Substitutions in a nanobody directed at a gamma-butyrobetaine hydroxylase-like domain

The starting design was a 116-residue nanobody, modelled against the strands and adjoining loops of a gamma-butyrobetaine hydroxylase-like N-terminal domain-containing protein from Planctomycota. All structures and binding effects described here came from computation rather than measurement. Numbering is sequential along each chain and follows no antibody scheme.

Target sequence: MPTADPTDIFEASPSELGITWKDGHRSVYSLHHLRISCPCATCNDLRGKYGPLVINRDTIRLKGVEPTGRYALQLLWNDGHQTGIYAWEFLREICSCPECAKKGAAKS

Starting design: EVKLVESGGGLVQPGGSLRLSCAASGSDSSYYSMGWYRQTPGKQRDLVADIRLLNITNYGDSVKGRFTISRDNTKNTVYLQMNSLKPEDTAVYYCYGIDLLLDKYWGQGTQVTVSS

Predicted structure:
């Protein structure tokens, strides 16, 4: 059962990205949440050295989104950062909606 | 079965306008990219315009400023508004789509003829 198969990607608001999934679930992510969650090696290293990333919530925006193979989405940020490859499964895991927050608390 | 169906082609005088439509059927998923290529006999297909996620648009140099690509609210239909048409715009126009899993689809083509 592919719960991490996207069926749509959309702008939910000027500061939010939305994804609908094949199982009918709908995720809405603040762009800030997506940016601070960037899974790339550089961002992981920075979190290890300096703690949580410091990103301006009011100004962070996407310049683009590009599928990477059949398994992930590359996010292109207005701060020039573009190394983040967000697997569909990863995007599903970091969904912050109330239902997912309850279920996913045990995994973090 | 995903199918892309073009409509709106035809004969038009220089300086005229035409609106092409391309409707996707057979899929509930949105497209990473939808757009138009055109081909004249004996030549390769050239990009006319595409529209990508977040409504980012891209145009071929020869049509920039004259053609406008747009998409309806359902994201299943893309439109090409063609203004200030010239004889060199005469071609078969193909709808083209790439879905979120990077599968690629072509329409059958619609003829646009610009002549006095």
């Amino acid at each position: 059962m592919p719960t991490a198969d996207p069926t749509d990607i959309f702008e939910a608001s000027p500061s939010e990205l939305g994804i609908t999934w094949k199982d009918g679930h709908r995720s809405v992510y603040s762009l800030h949440h997506l940016r601070i969650s960037c899974p790339c090696a550089t961002c992981n290293d920075l979190r290890g050295k300096y703690g949580p990333l410091v990103i301006n919530r009011d100004t962070i925006r996407l310049k683009g989104v590009e599928p990477t193979g059949r398994y992930a989405l590359q996010l292109l940020w207005n701060d020039g950062h573009q190394t983040g490859i967000y697997a569909w499964e990863f995007l599903r895991e970091i969904c912050s909606c109330p239902e997912c927050a309850k279920k996913g608390a045990a995994k973090s | 079965e995903v199918k892309l169906v073009e409509s709106g082609g035809g004969l038009v005088q220089p300086g005229g306008s035409l609106r092409l439509s391309c409707a996707a059927s057979g899929s509930d998923s949105s497209y990473y990219s939808m757009g138009w290529y055109r081909q004249t006999p004996g030549k390769q297909r050239d990009l006319v315009a595409d529209i990508r996620l977040l409504n980012i648009t891209n145009y071929g140099d020869s049509v920039k400023g004259r053609f406008t690509i747009s998409r309806d609210n359902t994201k299943n239909t893309v439109y090409l508004q063609m203004n200030s048409l010239k004889p060199e715009d005469t071609a078969v126009y193909y709808c083209y789509g790439i879905d979120l899993l990077l599968d690629k689809y072509w329409g059958q083509g619609t003829q646009v003829t610009v002549s006095s």

In CDR1, S29 lay against target T7, S30 hydrogen-bonded to target D8 and the T7 backbone, and Y32 rested on target E66 and P67. In CDR2, L53 met target I9 and V65, while L54 met target E11, L62 and V65. Framework K75 formed a salt bridge with target D8 and a hydrogen bond to the I9 backbone. In CDR3, L100 covered target P6 through I9, L102 covered target P67 and G69, and both L101 and D103 engaged target R70. Each round modified the best design so far, called the reference, and was compared with it.

In round 1, the L101G/L102N mutant was predicted to bind less avidly than the reference. Binder L101 had leaned on target R70 and made a backbone hydrogen bond to it, whereas glycine only grazed that loop. Binder N102 kept target P67 but lost G69. A less well packed, more flexible CDR3 may have been responsible, although the substitutions were not separated.

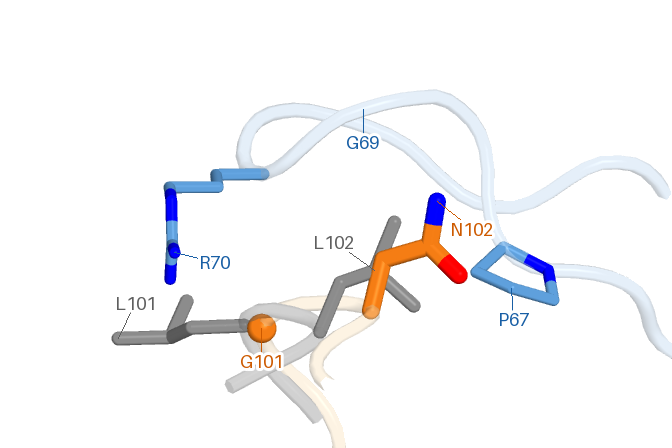
L101G and L102N near target P67, G69 and R70, with old side chains in gray, new ones in orange and target residues in blue. Dashes in these pictures mark polar contacts in a single prediction; the discussion ignores those that don't recur across predictions.

In round 2, L53F yielded a tighter predicted binder and was carried forward. The CDR2 phenylalanine retained the leucine's contacts with target I9 and V65 and extended to F10, E11 and L17, suggesting that the ring filled this largely hydrophobic strand surface more completely. Binder Y32 also gained packing and a hydrogen bond to the backbone at target V65, while binder L54 exchanged target V65 for G64.

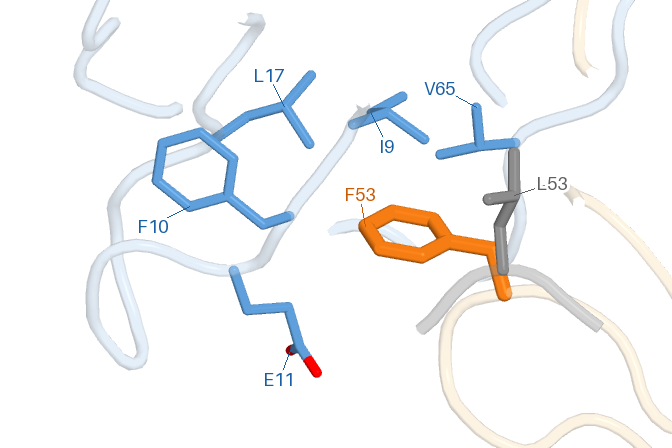
L53F with target I9, F10, E11, L17 and V65.

With S29I and L101Y in place in round 3, predicted binding was far weaker than for the reference. Binder S29 had only brushed target T7, while binder L101 had contacted target P6 and R70. The mutant could not be placed reliably on the target, leaving no new contacts to explain the loss.

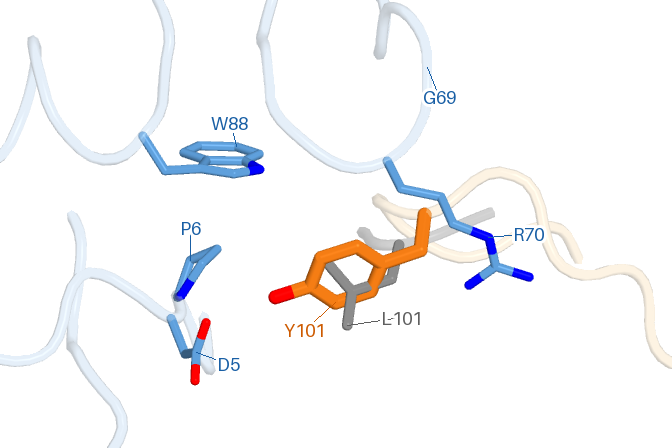
L101Y with target P6, R70 and W88.

In round 4, the computed verdict on L102Y was greatly reduced binding. The leucine had sat on target P67 and G69, and no dependable binding mode emerged for the tyrosine. The larger ring may have been hard to accommodate in this version of CDR3.

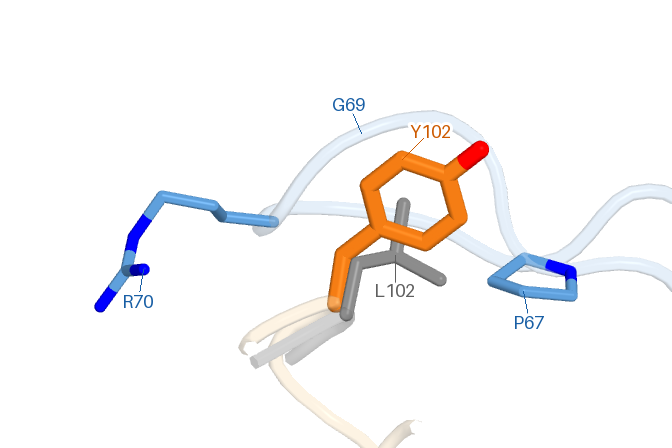
L102Y beside target P67, G69 and R70.

In round 5, the R52Y/L100Y mutant was expected to bind far less avidly than the reference. The substitutions removed a CDR2 salt bridge to target E66 and replaced a leucine nestled against target P6, D8, I9 and W88. The resulting orientation was uncertain, and either change could have been at fault.

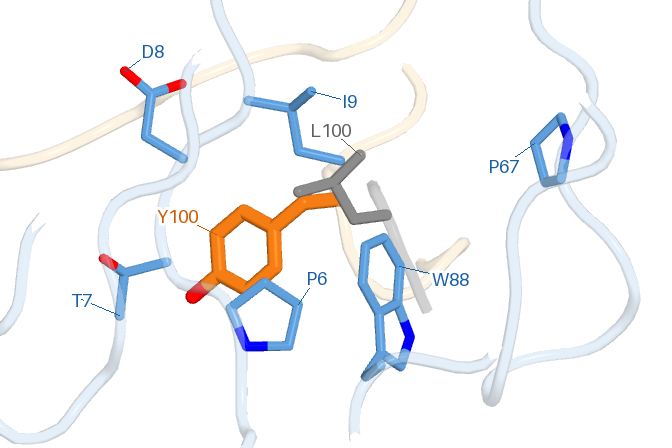
L100Y among target P6, D8, I9 and W88.

In round 6, Y32N and D103Y together yielded a looser binder in the model. Binder N32 kept none of the tyrosine's stable contacts with target V65, E66 and P67, and the uncharged binder Y103 could not form the salt bridge to target R70. The nanobody shifted, bringing its Y31 onto target I9, F10 and E11 as its F53 left I9 and F10.

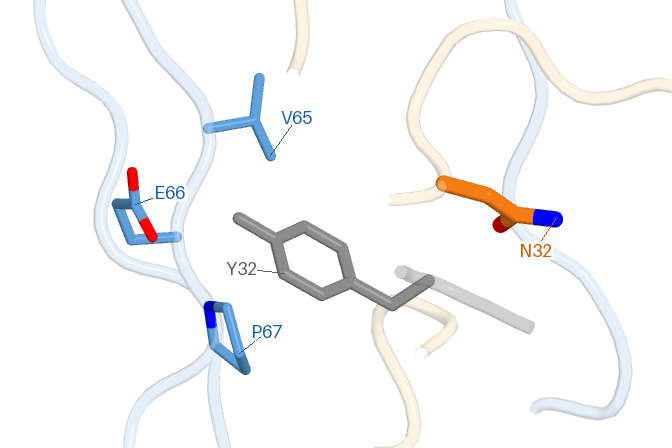
Y32N with target V65, E66 and P67.

With L54W and I56Y in place in round 7, modelled binding was much weaker than for the reference. Binder L54 had contacted target E11, L62 and G64, while binder I56 had skimmed target K63 and G64. The bulky aromatics may have crowded this edge of CDR2, but no trustworthy complex was obtained to show it.

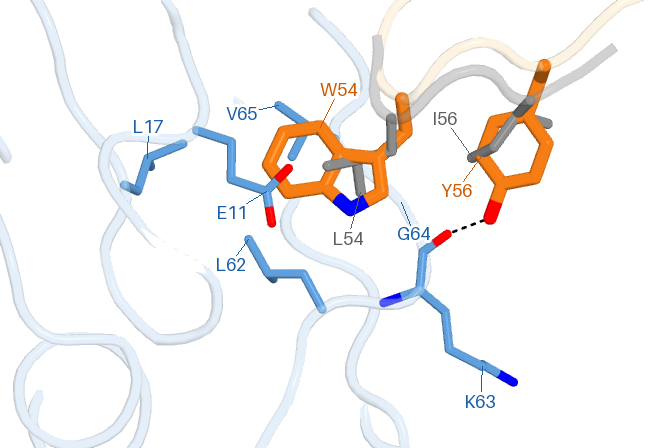
L54W and I56Y near target E11, L62, K63 and G64.

In round 8, the predicted verdict on L101H with L102Y was reduced binding. The histidine kept the backbone hydrogen bond to target R70 and added a hydrogen bond to D5, but no longer covered P6. The tyrosine lay on target P67, G69 and R70, so it could fit in this context. Across the interface, binder F53 and L54 both lost target E11, and L54 also lost target G64, which may have outweighed the local gains.

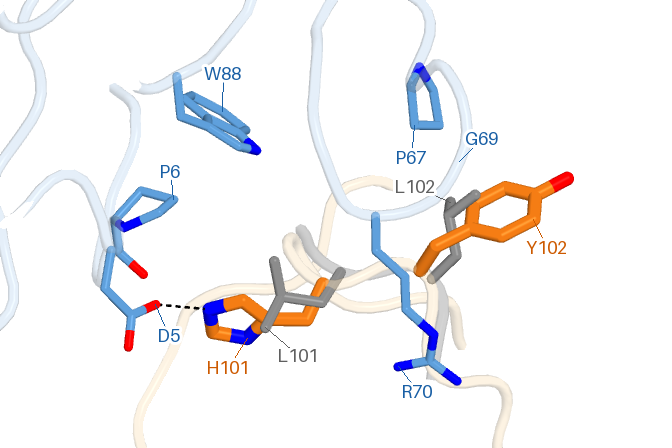
L101H and L102Y with target D5, P6, P67, G69 and R70.

In round 9, the S29Y/L100Y mutant was predicted to bind about as well as the reference, and it was not adopted. Binder Y29 hydrogen-bonded to target D5 and lay along D5 through T7, while binder Y100 traded target P6 and D8 for P67 and L73. Binder D28 gained a salt bridge to target K22, but binder Y32 lost its hold on target V65. Gains and losses appeared to cancel.

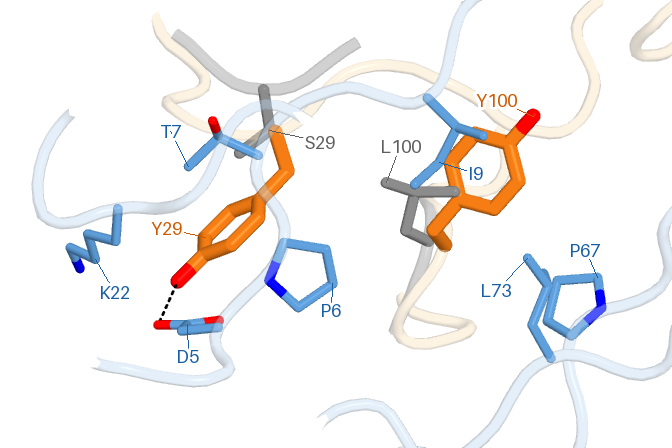
S29Y and L100Y with target D5, P6, T7, I9, P67 and L73.

In round 10, L100I and L102N yielded a tighter predicted binder, which became the reference. The branched isoleucine gave up target W88 and picked up T7, following the stretch from P6 to I9. The asparagine still met target P67 and G69, and binder L101 lost its backbone hydrogen bond to target R70. These contacts did not clearly explain the gain or assign it to either substitution.

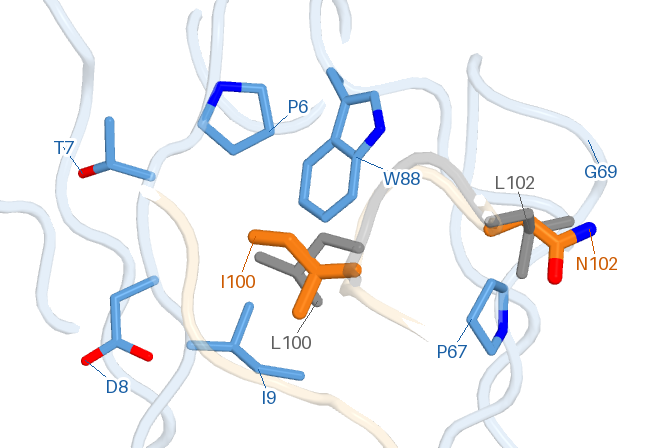
L100I and L102N with target P6 through I9, P67, G69 and W88.

With the reversion F53L in place in round 11, computed binding was weaker than for the reference. Leucine still touched target I9 and V65 but fell short of F10 and L17, and a new hydrogen bond from binder N102 to the target G69 backbone did not compensate. This supported the inference that the ring's reach mattered.

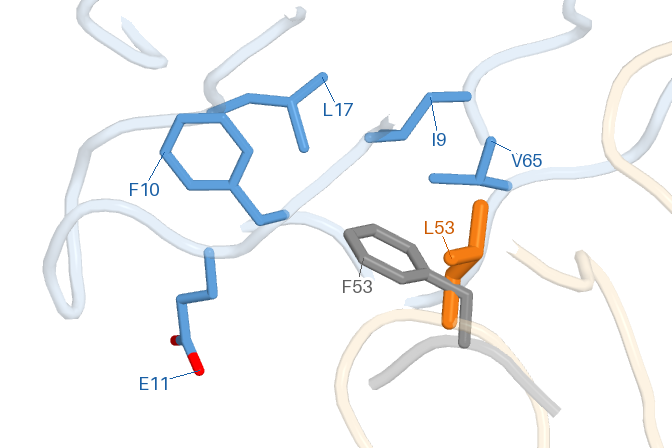
F53L beside target I9, F10, L17 and V65.

In round 12, the modelled verdict on S29I with N55D was sharply reduced binding. The serine's slight contact with target T7 disappeared, and binder position 55 made no lasting contact before or after. The nanobody moved, drawing its Y32 off target V65 and E66 and setting its Y31 on target I9, F10 and E11. The loss thus seemed to arise from the overall displacement.

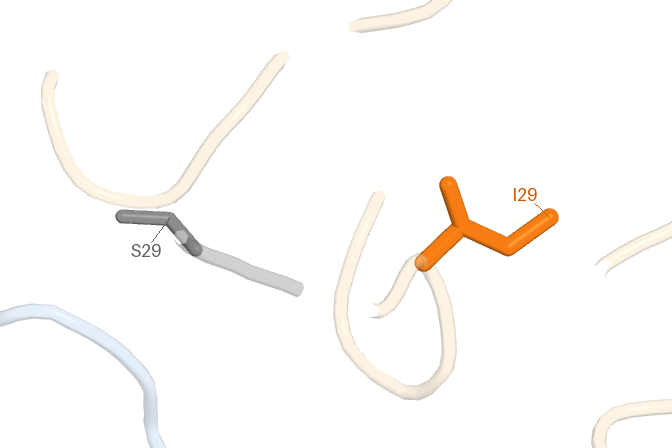
S29I with the old binder superposed on the new one, and no target residue near enough to be drawn.

In round 13, the D28L/L54N mutant was expected to bind less avidly than the reference. Binder D28 had been at the margin of target T7, and its replacement found no steady partner. Binder L54 had rested on target E11 and L62, whereas asparagine scarcely reached E11. Loss of the nonpolar contact with target L62 was a plausible cause, though not an isolated one.

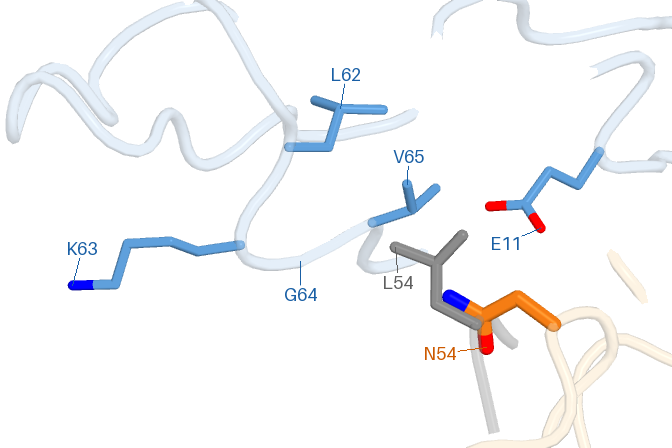
L54N near target E11, L62 and G64.

In round 14, S29I alone yielded a far looser predicted binder. The isoleucine lost the serine's marginal contact with target T7, the nanobody shifted, and its Y32 again left target V65 and E66. This substitution was therefore sufficient to unsettle the modelled interface, perhaps because a branched side chain altered the preferred shape of CDR1.

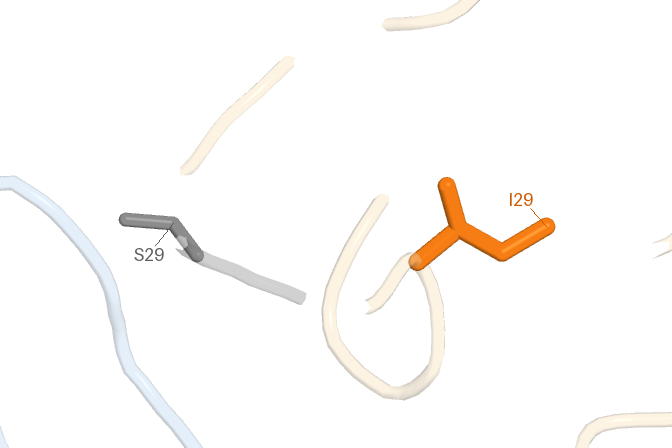
S29I in an overlay of the old binder on the new, with no target residue close enough to show.

With S29I and Y31P in place in round 15, predicted binding was stronger than for the reference, and both were carried forward. Binder I29 now settled against target T7, while binder P31, like the tyrosine before it, made no stable target contact. Comparison with round 14 showed that Y31P made the difference. Proline restricts the backbone and may have held CDR1 in a shape that suited isoleucine; it also removed the tyrosine that had met the target in some shifted orientations.

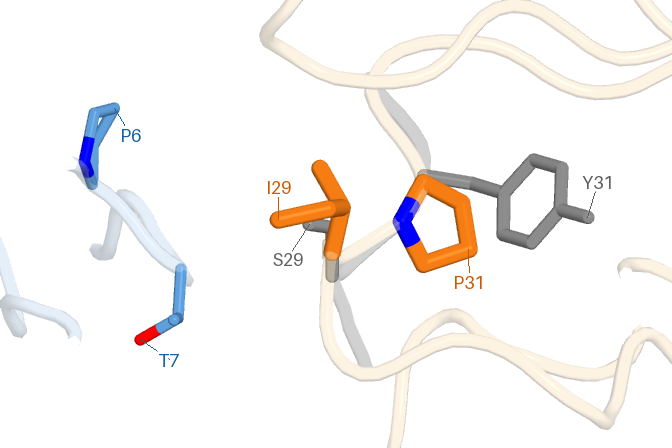
S29I and Y31P with target P6 and T7.

In round 16, the computed verdict on L101Y with N102L was reduced binding. Binder L101 had fitted against target P6, R70 and W88. Tyrosine formed backbone-mediated hydrogen bonds with P6 and R70 but kept close packing only at P6, while binder L102 met target P67 and G69 as the asparagine had. The added hydrogen bonds apparently did not repay the lost packing, the reversion at 102, or both.

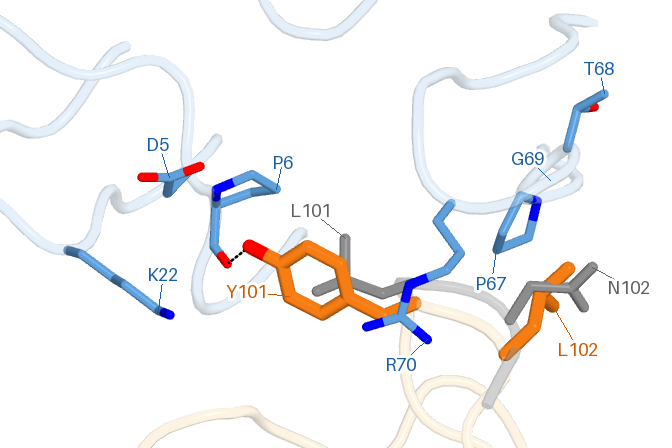
L101Y and N102L with target P6, P67, G69 and R70.

In round 17, the L101F mutant was predicted to bind much less avidly than the reference. Phenylalanine touched target P6, R70 and W88 just as leucine had, but binder I29 and I100 both lost target T7, and binder L54 lost target G64. Binder I100 gained target W88. The rigid ring may have nudged its neighbours aside, although the contacts only partly explained so large a loss.

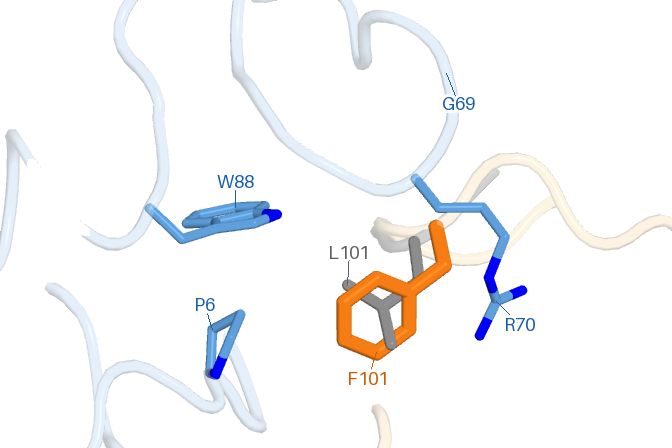
L101F among target P6, G69, R70 and W88.

In round 18, S30T and F53I yielded a much looser binder in the model. Threonine preserved the serine's interactions with target T7 and D8 and added a hydrogen bond to the T7 backbone. Isoleucine, like leucine at this position, missed target F10 and L17, and binder I29 and L54 lost contacts too. Removal of the ring probably contributed, but a cost from S30T could not be excluded.

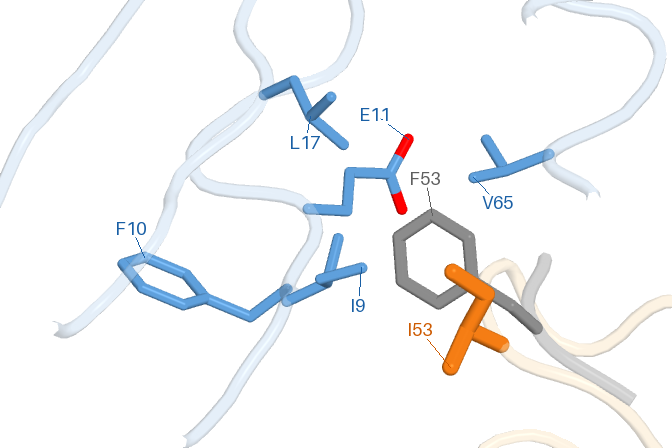
F53I with target I9, F10, L17 and V65.

With I100Y in place in round 19, predicted binding was weaker than for the reference. Tyrosine kept target I9 but left P6, T7 and D8 for V65, L73 and W88. Binder Y32 lost its hydrogen bond to the target V65 backbone, as in round 9, and binder N102 lost target P67. This suggested that the ring made its contacts at the expense of neighbouring residues.

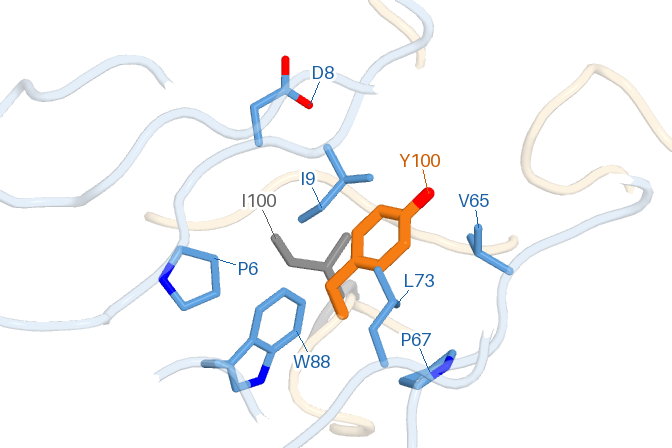
I100Y with target P6, D8, I9, V65, L73 and W88.

The best design overall was that of round 15, carrying S29I, Y31P, L53F, L100I and L102N. It was predicted to bind far better than the starting design, and its interface was modelled with confidence.

Final design: EVKLVESGGGLVQPGGSLRLSCAASGSDISPYSMGWYRQTPGKQRDLVADIRFLNITNYGDSVKGRFTISRDNTKNTVYLQMNSLKPEDTAVYYCYGIDILNDKYWGQGTQVTVSS

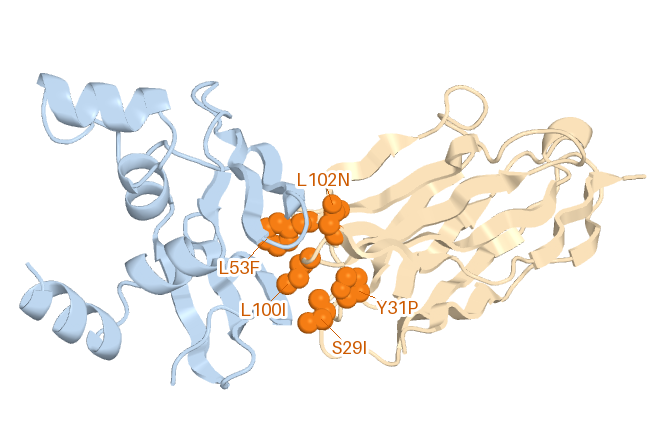
The final complex, with the target in pale blue, the binder in pale orange and the side chains that differ from the start as orange spheres.

Taken together, the predictions favored a binder that spanned target P6 through E11 and L62 through R70 with closely fitted side chains. The clearest preference was for phenylalanine at binder position 53, where it reached target F10 and L17 as well as I9 and V65. Medium-sized aliphatic residues suited binder positions 54, 100 and 101, and asparagine at 102 was favored in combination with I100. Isoleucine at binder position 29 was favored only alongside proline at 31. The best design also retained its polar anchors, although none was varied alone: binder S30 on target T7 and D8, binder Y32 on the target V65 backbone, and salt bridges from binder K75 to target D8 and from binder D103 to target R70.

The predictions argued against aliphatic replacements for binder F53, against S29I without the proline, and against combinations that stripped packing from binder positions 32, 54 or 101. No variant with a new aromatic residue at binder positions 54 or 100 through 103 improved predicted binding, and extra hydrogen bonds brought no net predicted gain in variants that gave up established packing at several positions.